Engineer: We start with a helical minibinder against small ribosomal subunit protein uS19.

Target sequence: MGRSSKKGPYIDPKLKKKIDELNRTGERRVIRTWARDCTIFPEMVGHTIAVHDGRRHVPIYITEQMVGHKLGEFAPTRTYRGHGKDAERTTRRR

Starting design: QISAEEFANSLSGISLFNFLIGIARGELSEETYDYYFDSDRIKKLNLSSEEIKSLAKKFAPELREPIIENPVELLKKIYKEIQ

Here is the predicted structure of the unmutated complex.
């Protein structure tokens, strides 16, 4: 029973290192990352992280309410949104 | 129907916040814009594309800040504009 398992938060080491450096220096710049599975941790709050969505990096401002969620939840993939086209297609779409 | 406090802490509110940030900063492709606009979280708000762009423009100074000092209060202000 580990399908949606709580394997614990994943913290991307490269991303954590970059966040720690920026926090130490007080510098604010957009951090680009591919680590969609990285858990948003408290030290990220106030940073803008550009998360790759399969085509480009989507900027995401990190707020306190996002802590514990994954970065990918806020950088949707461009090609799919599960739009229920079967239920809707009889009126507007083919 | 929900309070401004509830909105600011909801996933719909947070999704709108980041959508507006992306618009204000000019960093969304048309495809990513459409993804947000068509998402269930944003569709629930019943906002036109014109209204969303107007919000992004109105709050652009705050949305473009490298550090958004009080995001909950900013979201509450945005929600009041929707009402």

How does it sit?

Analyst: All structures and binding effects here are computed estimates that only experiments could confirm. The binder's second helix lies against target Tyr61, Thr63, Gln65, Met66 and Phe74. Its third helix runs along the target's loops, from Asp53 and Arg55 to Pro76 and Arg81, while a binder loop touches target Arg28 and Tyr61.

Engineer: Which better describes the p.Leu11Ile/p.Leu28Arg/p.Ile67Tyr variant: a stronger predicted binder than the starting design, or a weaker one?

Analyst: A stronger one in the model, so it becomes the running best. Binder Leu11 only grazes target His69, whereas isoleucine packs against target Phe74. Binder position 67 moves from target Arg28 to Gly46, where the absent side chain may leave room for a ring. The binder's new Arg28 makes little contact. The pose shifts too, so no single substitution can take the credit.

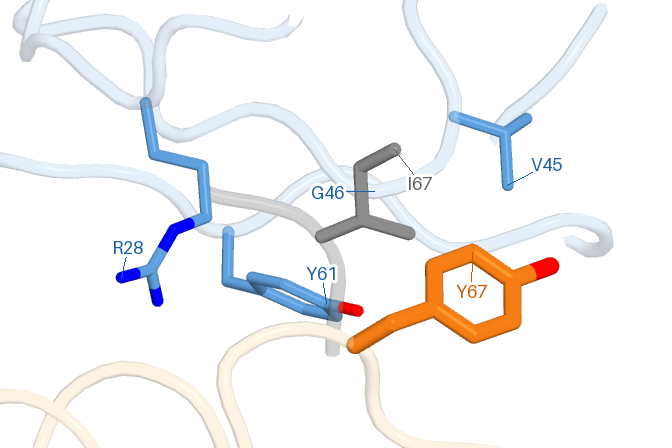
The p.Ile67Tyr substitution near target Arg28, Gly46 and Tyr61, with the old side chain gray, the new one orange and target residues blue. Throughout, dashed lines are the polar contacts of just the one model drawn; the discussion ignores those that don't recur across predictions.

Engineer: Would p.Ile11Leu/p.Asp38Phe be a step backward for this binder?

Analyst: Yes, predicted binding worsens. Leucine at binder position 11 trades target Phe74 for His69, and the binder's Phe38 finds no steady partner in a shifted pose. Isoleucine's branching may suit Phe74 better, though either substitution could be responsible.

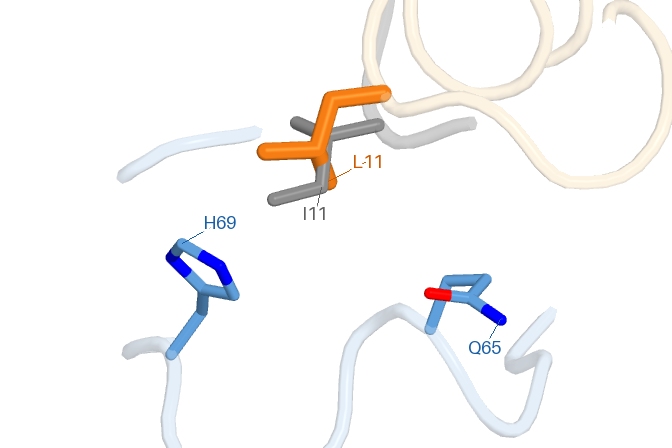
The p.Ile11Leu substitution beside target Gln65 and His69.

Engineer: Does p.Tyr35Arg/p.Asp38Asn do anything to binding at all?

Analyst: Yes, it strengthens predicted binding greatly, and this is the new running best. Binder Tyr35 hydrogen-bonds to target Arg55 and Arg78. Arginine instead forms a salt bridge with target Asp53, bonds to the backbones of Asp53 and Thr77, and packs along Pro76 to Arg78. Reaching an acid among these basic loops probably outweighs repulsion from nearby target Arg55. Binder Asn38 has no lasting contact, but losing an acid there may also matter, and the pose shifts.

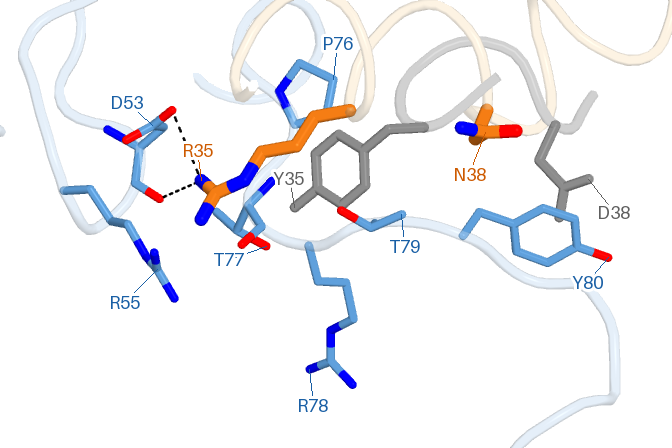
The p.Tyr35Arg/p.Asp38Asn substitutions with target Asp53, Arg55 and Pro76 through Tyr80.

Engineer: Does p.Ile14Leu/p.Tyr36Trp/p.Ser39Ala render the binder less effective at binding the target?

Analyst: Yes, far less effective, the model predicts. Binder Tyr36 packs against target Phe74 and Pro76 and hydrogen-bonds to the Phe74 backbone; tryptophan keeps only Pro76. Binder Leu14 retains its predecessor's contacts, and position 39 has little to lose. The missing hydroxyl is a plausible cause, although binder Glu31 also loses its salt bridges.

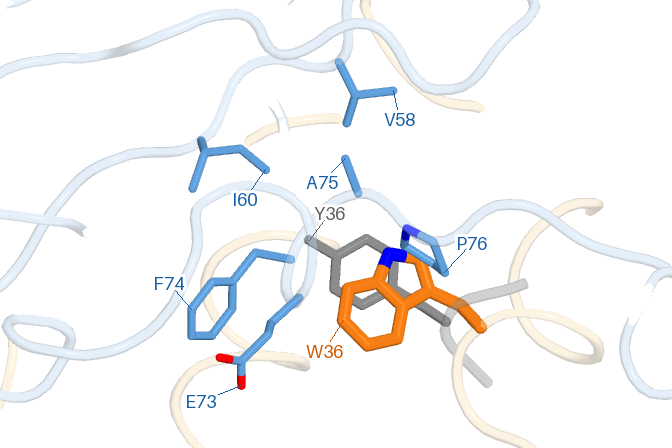
The p.Tyr36Trp substitution near target Val58, Ile60, Phe74 and Pro76.

Engineer: Claim: the p.Ile11Lys/p.Tyr36Phe variant and the running best bind the target about equally. True or false?

Analyst: False; the variant is predicted to bind much worse. Binder Lys11 gains a salt bridge to target Glu73 but leaves Phe74. Binder Phe36, lacking tyrosine's hydroxyl, makes no steady contact. The new charge pair apparently cannot make up for both positions letting go of target Phe74.

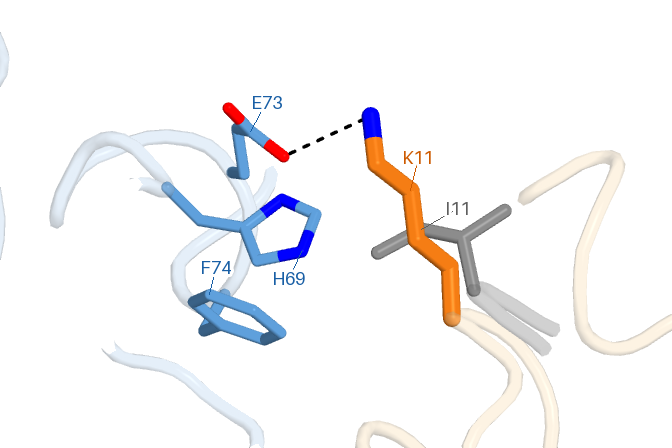
The p.Ile11Lys substitution with target His69, Glu73 and Phe74.

Engineer: Is p.Arg35Tyr/p.Ile68Val a stronger or a weaker binder than the running best?

Analyst: Much weaker, by prediction. Binder Val68 preserves the backbone hydrogen bond and packing with target Tyr61. Tyrosine at binder position 35, however, only rests on target Arg78, and the pose shifts. That points toward the lost arginine network, without clearing the valine.

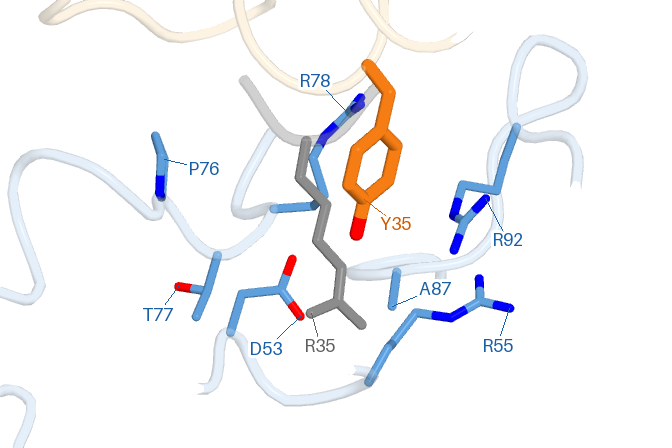
The p.Arg35Tyr substitution near target Asp53, Arg55 and Pro76 through Arg78.

Engineer: Would p.Phe17Trp/p.Lys43Tyr/p.Tyr67Phe set the binder back?

Analyst: Yes, modelled binding drops sharply, and the binder docks differently. Its position 17 moves from target Thr63 to Thr48 and Pro59, and its position 67 from target Arg28 and Gly46 to Met66 and Phe74. Binder position 43 stays off the target. Even aromatic-for-aromatic swaps may unsettle the pose.

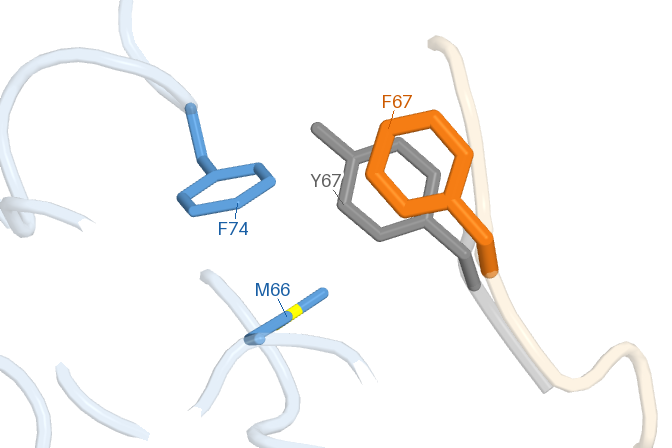
The p.Tyr67Phe substitution with target Met66 and Phe74.

Engineer: Does p.Arg25Gly/p.Tyr67Ile affect binding at all?

Analyst: Yes, it greatly weakens predicted binding, and no reliable placement emerges. In the running best, binder Arg25 leans on target Tyr61, and binder Tyr67 covers target Arg28 and Gly46. Glycine removes a side chain and may loosen the helix, while isoleucine offers less surface, but these are only possibilities.

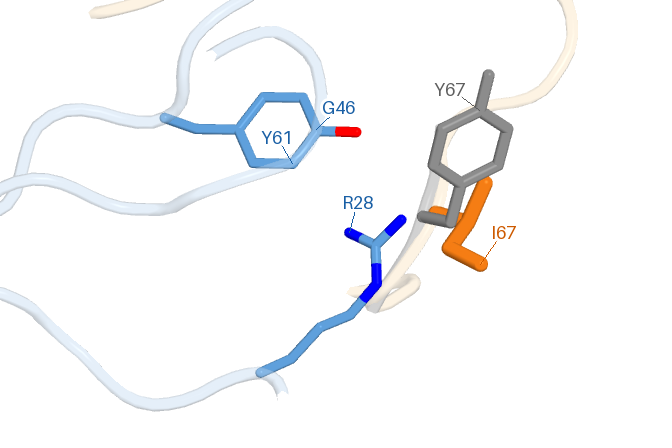
The p.Tyr67Ile substitution near target Arg28, Gly46 and Tyr61.

Engineer: Does p.Asn9Tyr/p.Ile14Val/p.Arg35Gln make the binder less effective?

Analyst: Yes, much less so in the prediction. Binder Tyr9 gains packing on target Gln65, and binder Val14 swaps that residue for Met66 while keeping Phe74. Binder Gln35 touches only target Arg78. Being shorter and neutral, glutamine probably cannot reproduce arginine's hold on target Asp53.

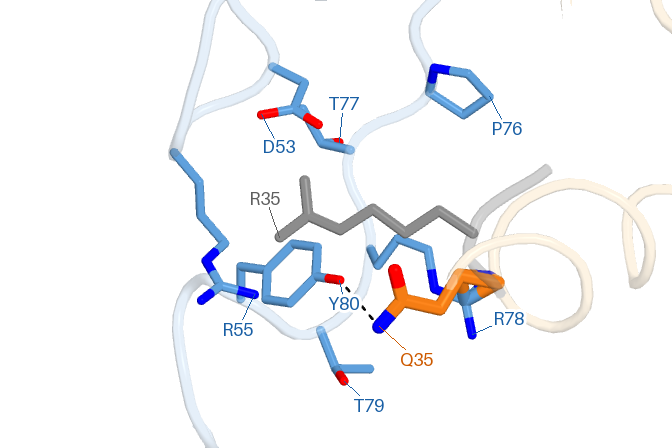
The p.Arg35Gln substitution with target Asp53, Arg55 and Pro76 through Tyr80.

Engineer: Claim: p.Ile11Asn/p.Arg35Asp binds about as well as the running best. True or false?

Analyst: False; its computed binding is far worse. Binder Asn11 hydrogen-bonds to target His69 but gives up Phe74. Binder Asp35 hardly reaches target Arg78. An acid might seem suited to such basic loops, yet it is short and carries the same charge as target Asp53.

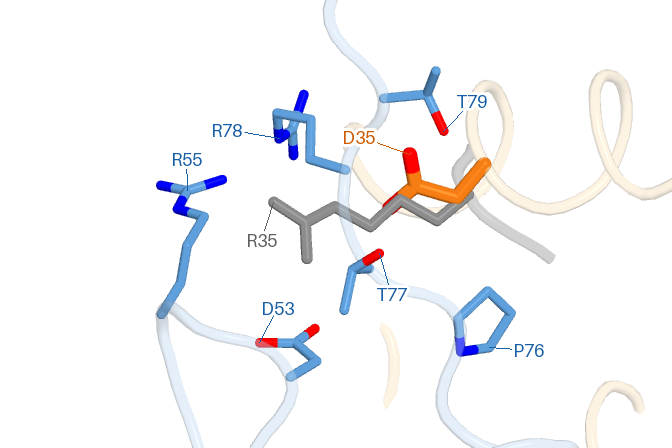
The p.Arg35Asp substitution near target Asp53, Arg55 and Arg78.

Engineer: Which describes p.Ile11Leu/p.Thr32Val/p.Ile68Val: stronger than the running best, or weaker?

Analyst: Far weaker in the model, which cannot place it with confidence. The replaced binder residues all touch the target: Ile11 at His69 and Phe74, Thr32 at Val58, and Ile68 at Tyr61. Mild changes at separate anchors may add up, but there are no new contacts to explain the result.

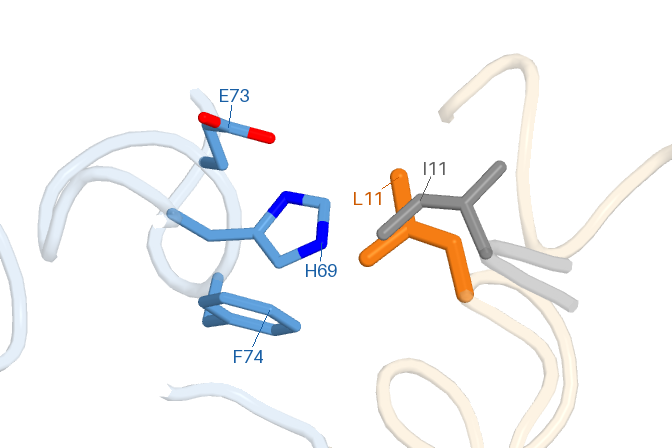
The p.Ile11Leu substitution with target His69, Glu73 and Phe74.

Engineer: Would p.Ile14Ala/p.Ile68Arg be a step backward?

Analyst: Yes, a large predicted one, with no dependable pose. Binder Ile14 normally sits against target Gln65 and Phe74, and binder Ile68 against target Tyr61. Alanine could leave a gap at the first site, while arginine brings a long, charged chain to the second.

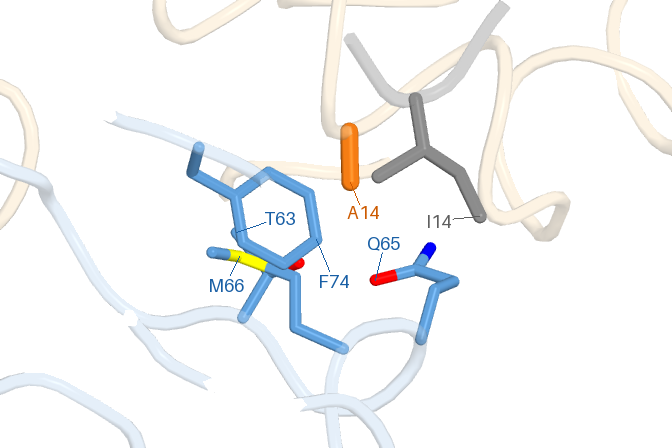
The p.Ile14Ala substitution near target Thr63, Gln65, Met66 and Phe74.

Engineer: Does p.Tyr36Val/p.Asn38Trp/p.Arg41His do anything to binding?

Analyst: Yes, it is expected to weaken it severely. Binder Val36 loses target Phe74 and Pro76, and binder His41 drops the arginine's salt bridge with target Glu73. In the shifted pose, binder Trp38 reaches target Val58 and Ile60, but that hydrophobic gain seems too small to compensate.

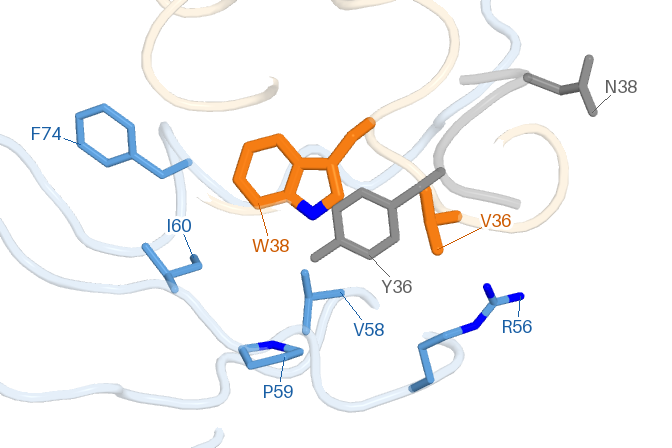
The p.Tyr36Val/p.Asn38Trp substitutions with target Val58, Ile60 and Phe74.

Engineer: Does p.Ala8Leu/p.Ile21Val/p.Tyr67Leu leave the binder less effective?

Analyst: Yes, predicted binding falls a long way. Binder position 8 loses its backbone hydrogen bond to target Gln65, and the smaller binder Val21 scarcely meets target Tyr61. Binder Leu67 keeps target Gly46 but not Arg28. The interface thins at each site, so the cost may be shared.

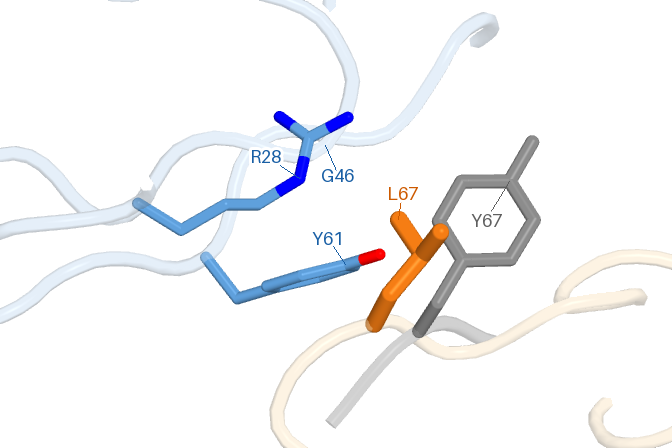
The p.Tyr67Leu substitution near target Arg28, Gly46 and Tyr61.

Engineer: Claim: p.Glu27Ala/p.Arg35Phe and the running best bind about equally. True or false?

Analyst: False; the model has the variant binding much worse. Binder Ala27 largely loses the glutamate's packing on target Pro59. Binder Phe35 keeps target Pro76, but its ring can supply neither the salt bridge nor the hydrogen bonds of arginine. Bulk alone seems insufficient there.

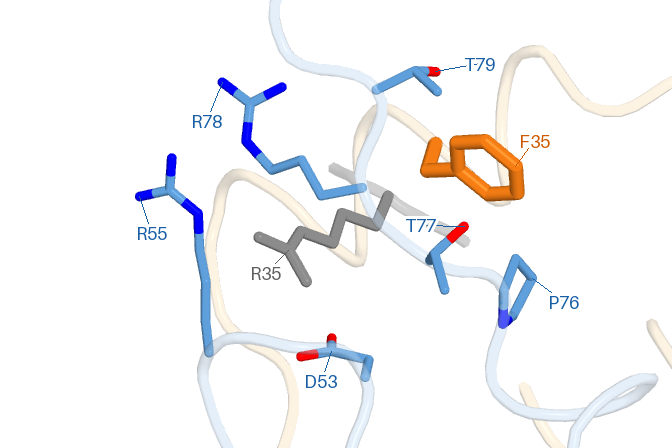
The p.Arg35Phe substitution with target Asp53, Arg55 and Pro76.

Engineer: Is p.Ser15Arg/p.Ser29Asn/p.Glu31Asp the stronger binder or the weaker, against the running best?

Analyst: The weaker by a wide predicted margin. Binder Glu31 forms salt bridges with target Arg55 and Arg56; aspartate, one carbon shorter, holds neither as the pose shifts. Reach may matter as well as charge. Binder Asn29 loses a faint touch on target Arg56, while binder Arg15 gains a hydrogen bond to the backbone of target Glu73.

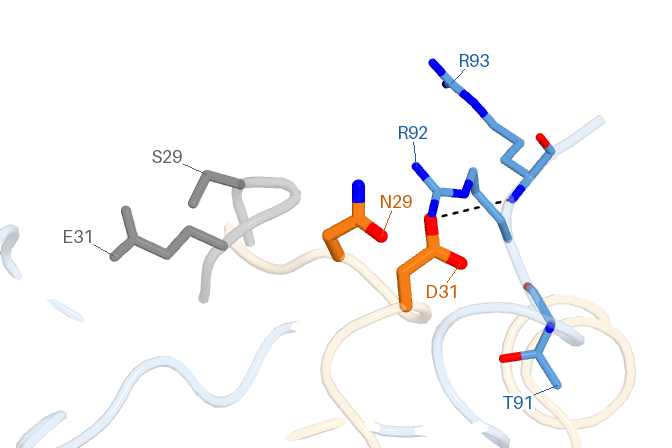
The p.Ser29Asn/p.Glu31Asp substitutions with target Thr91, Arg92 and Arg93.

Engineer: Would p.Arg25Ile/p.Glu31Arg/p.Arg41Val be a step back?

Analyst: Yes, computed binding worsens greatly. Binder Arg31 replaces the partner of target Arg55 and Arg56 with a like charge, which they would probably repel, and it makes no stable contact. Binder Val41 loses target Glu73, and binder position 25 slides from target Tyr61 to Pro59 as the pose moves.

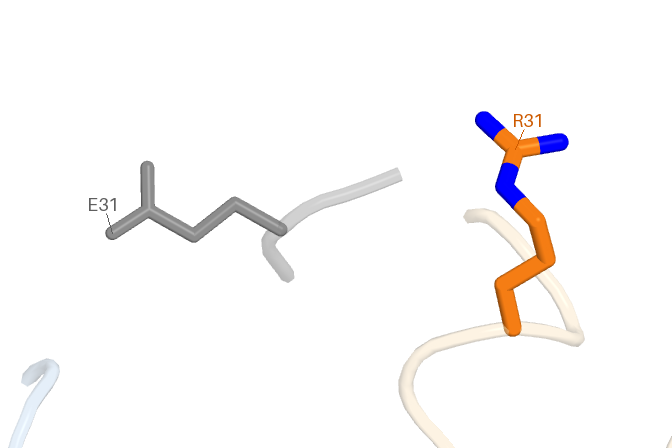
The p.Glu31Arg substitution, with no target residue close enough to draw.

Engineer: Does p.Ala8Asp/p.Arg25Trp/p.Pro71Arg change binding at all?

Analyst: Yes, predicted binding is far weaker, and the docking is uncertain. Beforehand, binder Ala8, Arg25 and Pro71 meet target Gln65, Tyr61 and Thr63 respectively. Added charge or bulk could disturb any of them, but the contacts cannot say which.

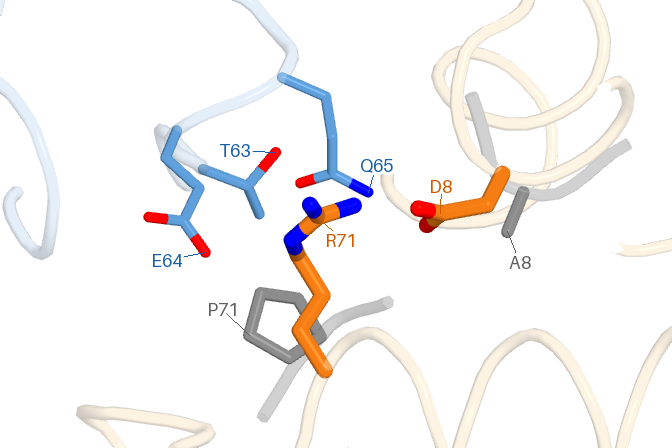
The p.Ala8Asp/p.Pro71Arg substitutions near target Thr63, Glu64 and Gln65.

Engineer: Does p.Ser15Phe/p.Ile21Phe/p.Arg28Leu render the binder less effective?

Analyst: No, it is predicted to be more effective, and it becomes the running best. Binder Ser15 only brushes target Phe74, whereas phenylalanine packs against both Phe74 and Pro76. Binder Phe21 keeps target Tyr61 and adds Thr48 and Pro59. Binder Leu28 gives up packing on target Val58 and a hydrogen bond to the Pro59 backbone. The rings plausibly cover enough nonpolar surface to repay that, though neither is tested alone.

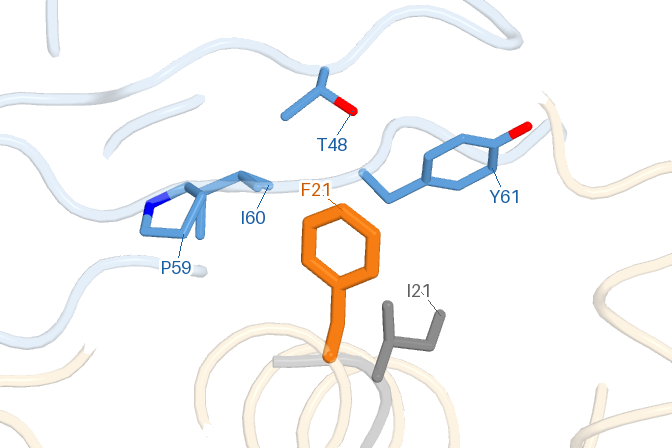
The p.Ile21Phe substitution with target Thr48, Pro59, Ile60 and Tyr61.

Engineer: Which design is best overall?

Analyst: That one, with a confidently modelled interface and far better predicted binding than the start. It carries p.Leu11Ile/p.Ser15Phe/p.Ile21Phe/p.Tyr35Arg/p.Asp38Asn/p.Ile67Tyr, with binder position 28 back at leucine.

Final design: QISAEEFANSISGIFLFNFLFGIARGELSEETYDRYFNSDRIKKLNLSSEEIKSLAKKFAPELREPYIENPVELLKKIYKEIQ

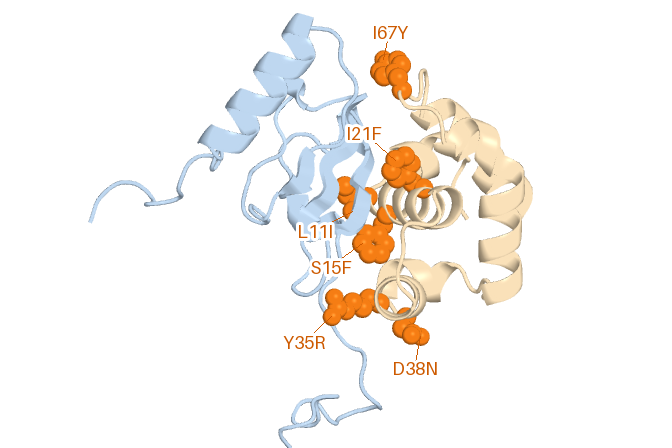
The whole final complex, with the target pale blue, the binder pale orange and side chains that differ from the start as orange spheres.

Engineer: So what does this target want from a binder?

Analyst: The predictions favor hydrophobic cover on two patches. Around target Phe74, that means binder Ile11, Ile14 and Phe15, with Tyr36 offering its hydroxyl to the target backbone. Around target Pro59 and Tyr61, it means binder Phe17, Phe21 and Ile68, with Tyr67 alongside on target Arg28 and Gly46.

At the target's loops, they favor long, matched charges: binder Arg35 for target Asp53 and the neighboring backbone, and binder Glu31 for target Arg55. They disfavor replacing that arginine, shortening or reversing that glutamate, removing the hydroxyl of binder Tyr36, and making the hydrophobic anchors smaller or polar. Since every trial combines substitutions, each of these preferences remains an inference.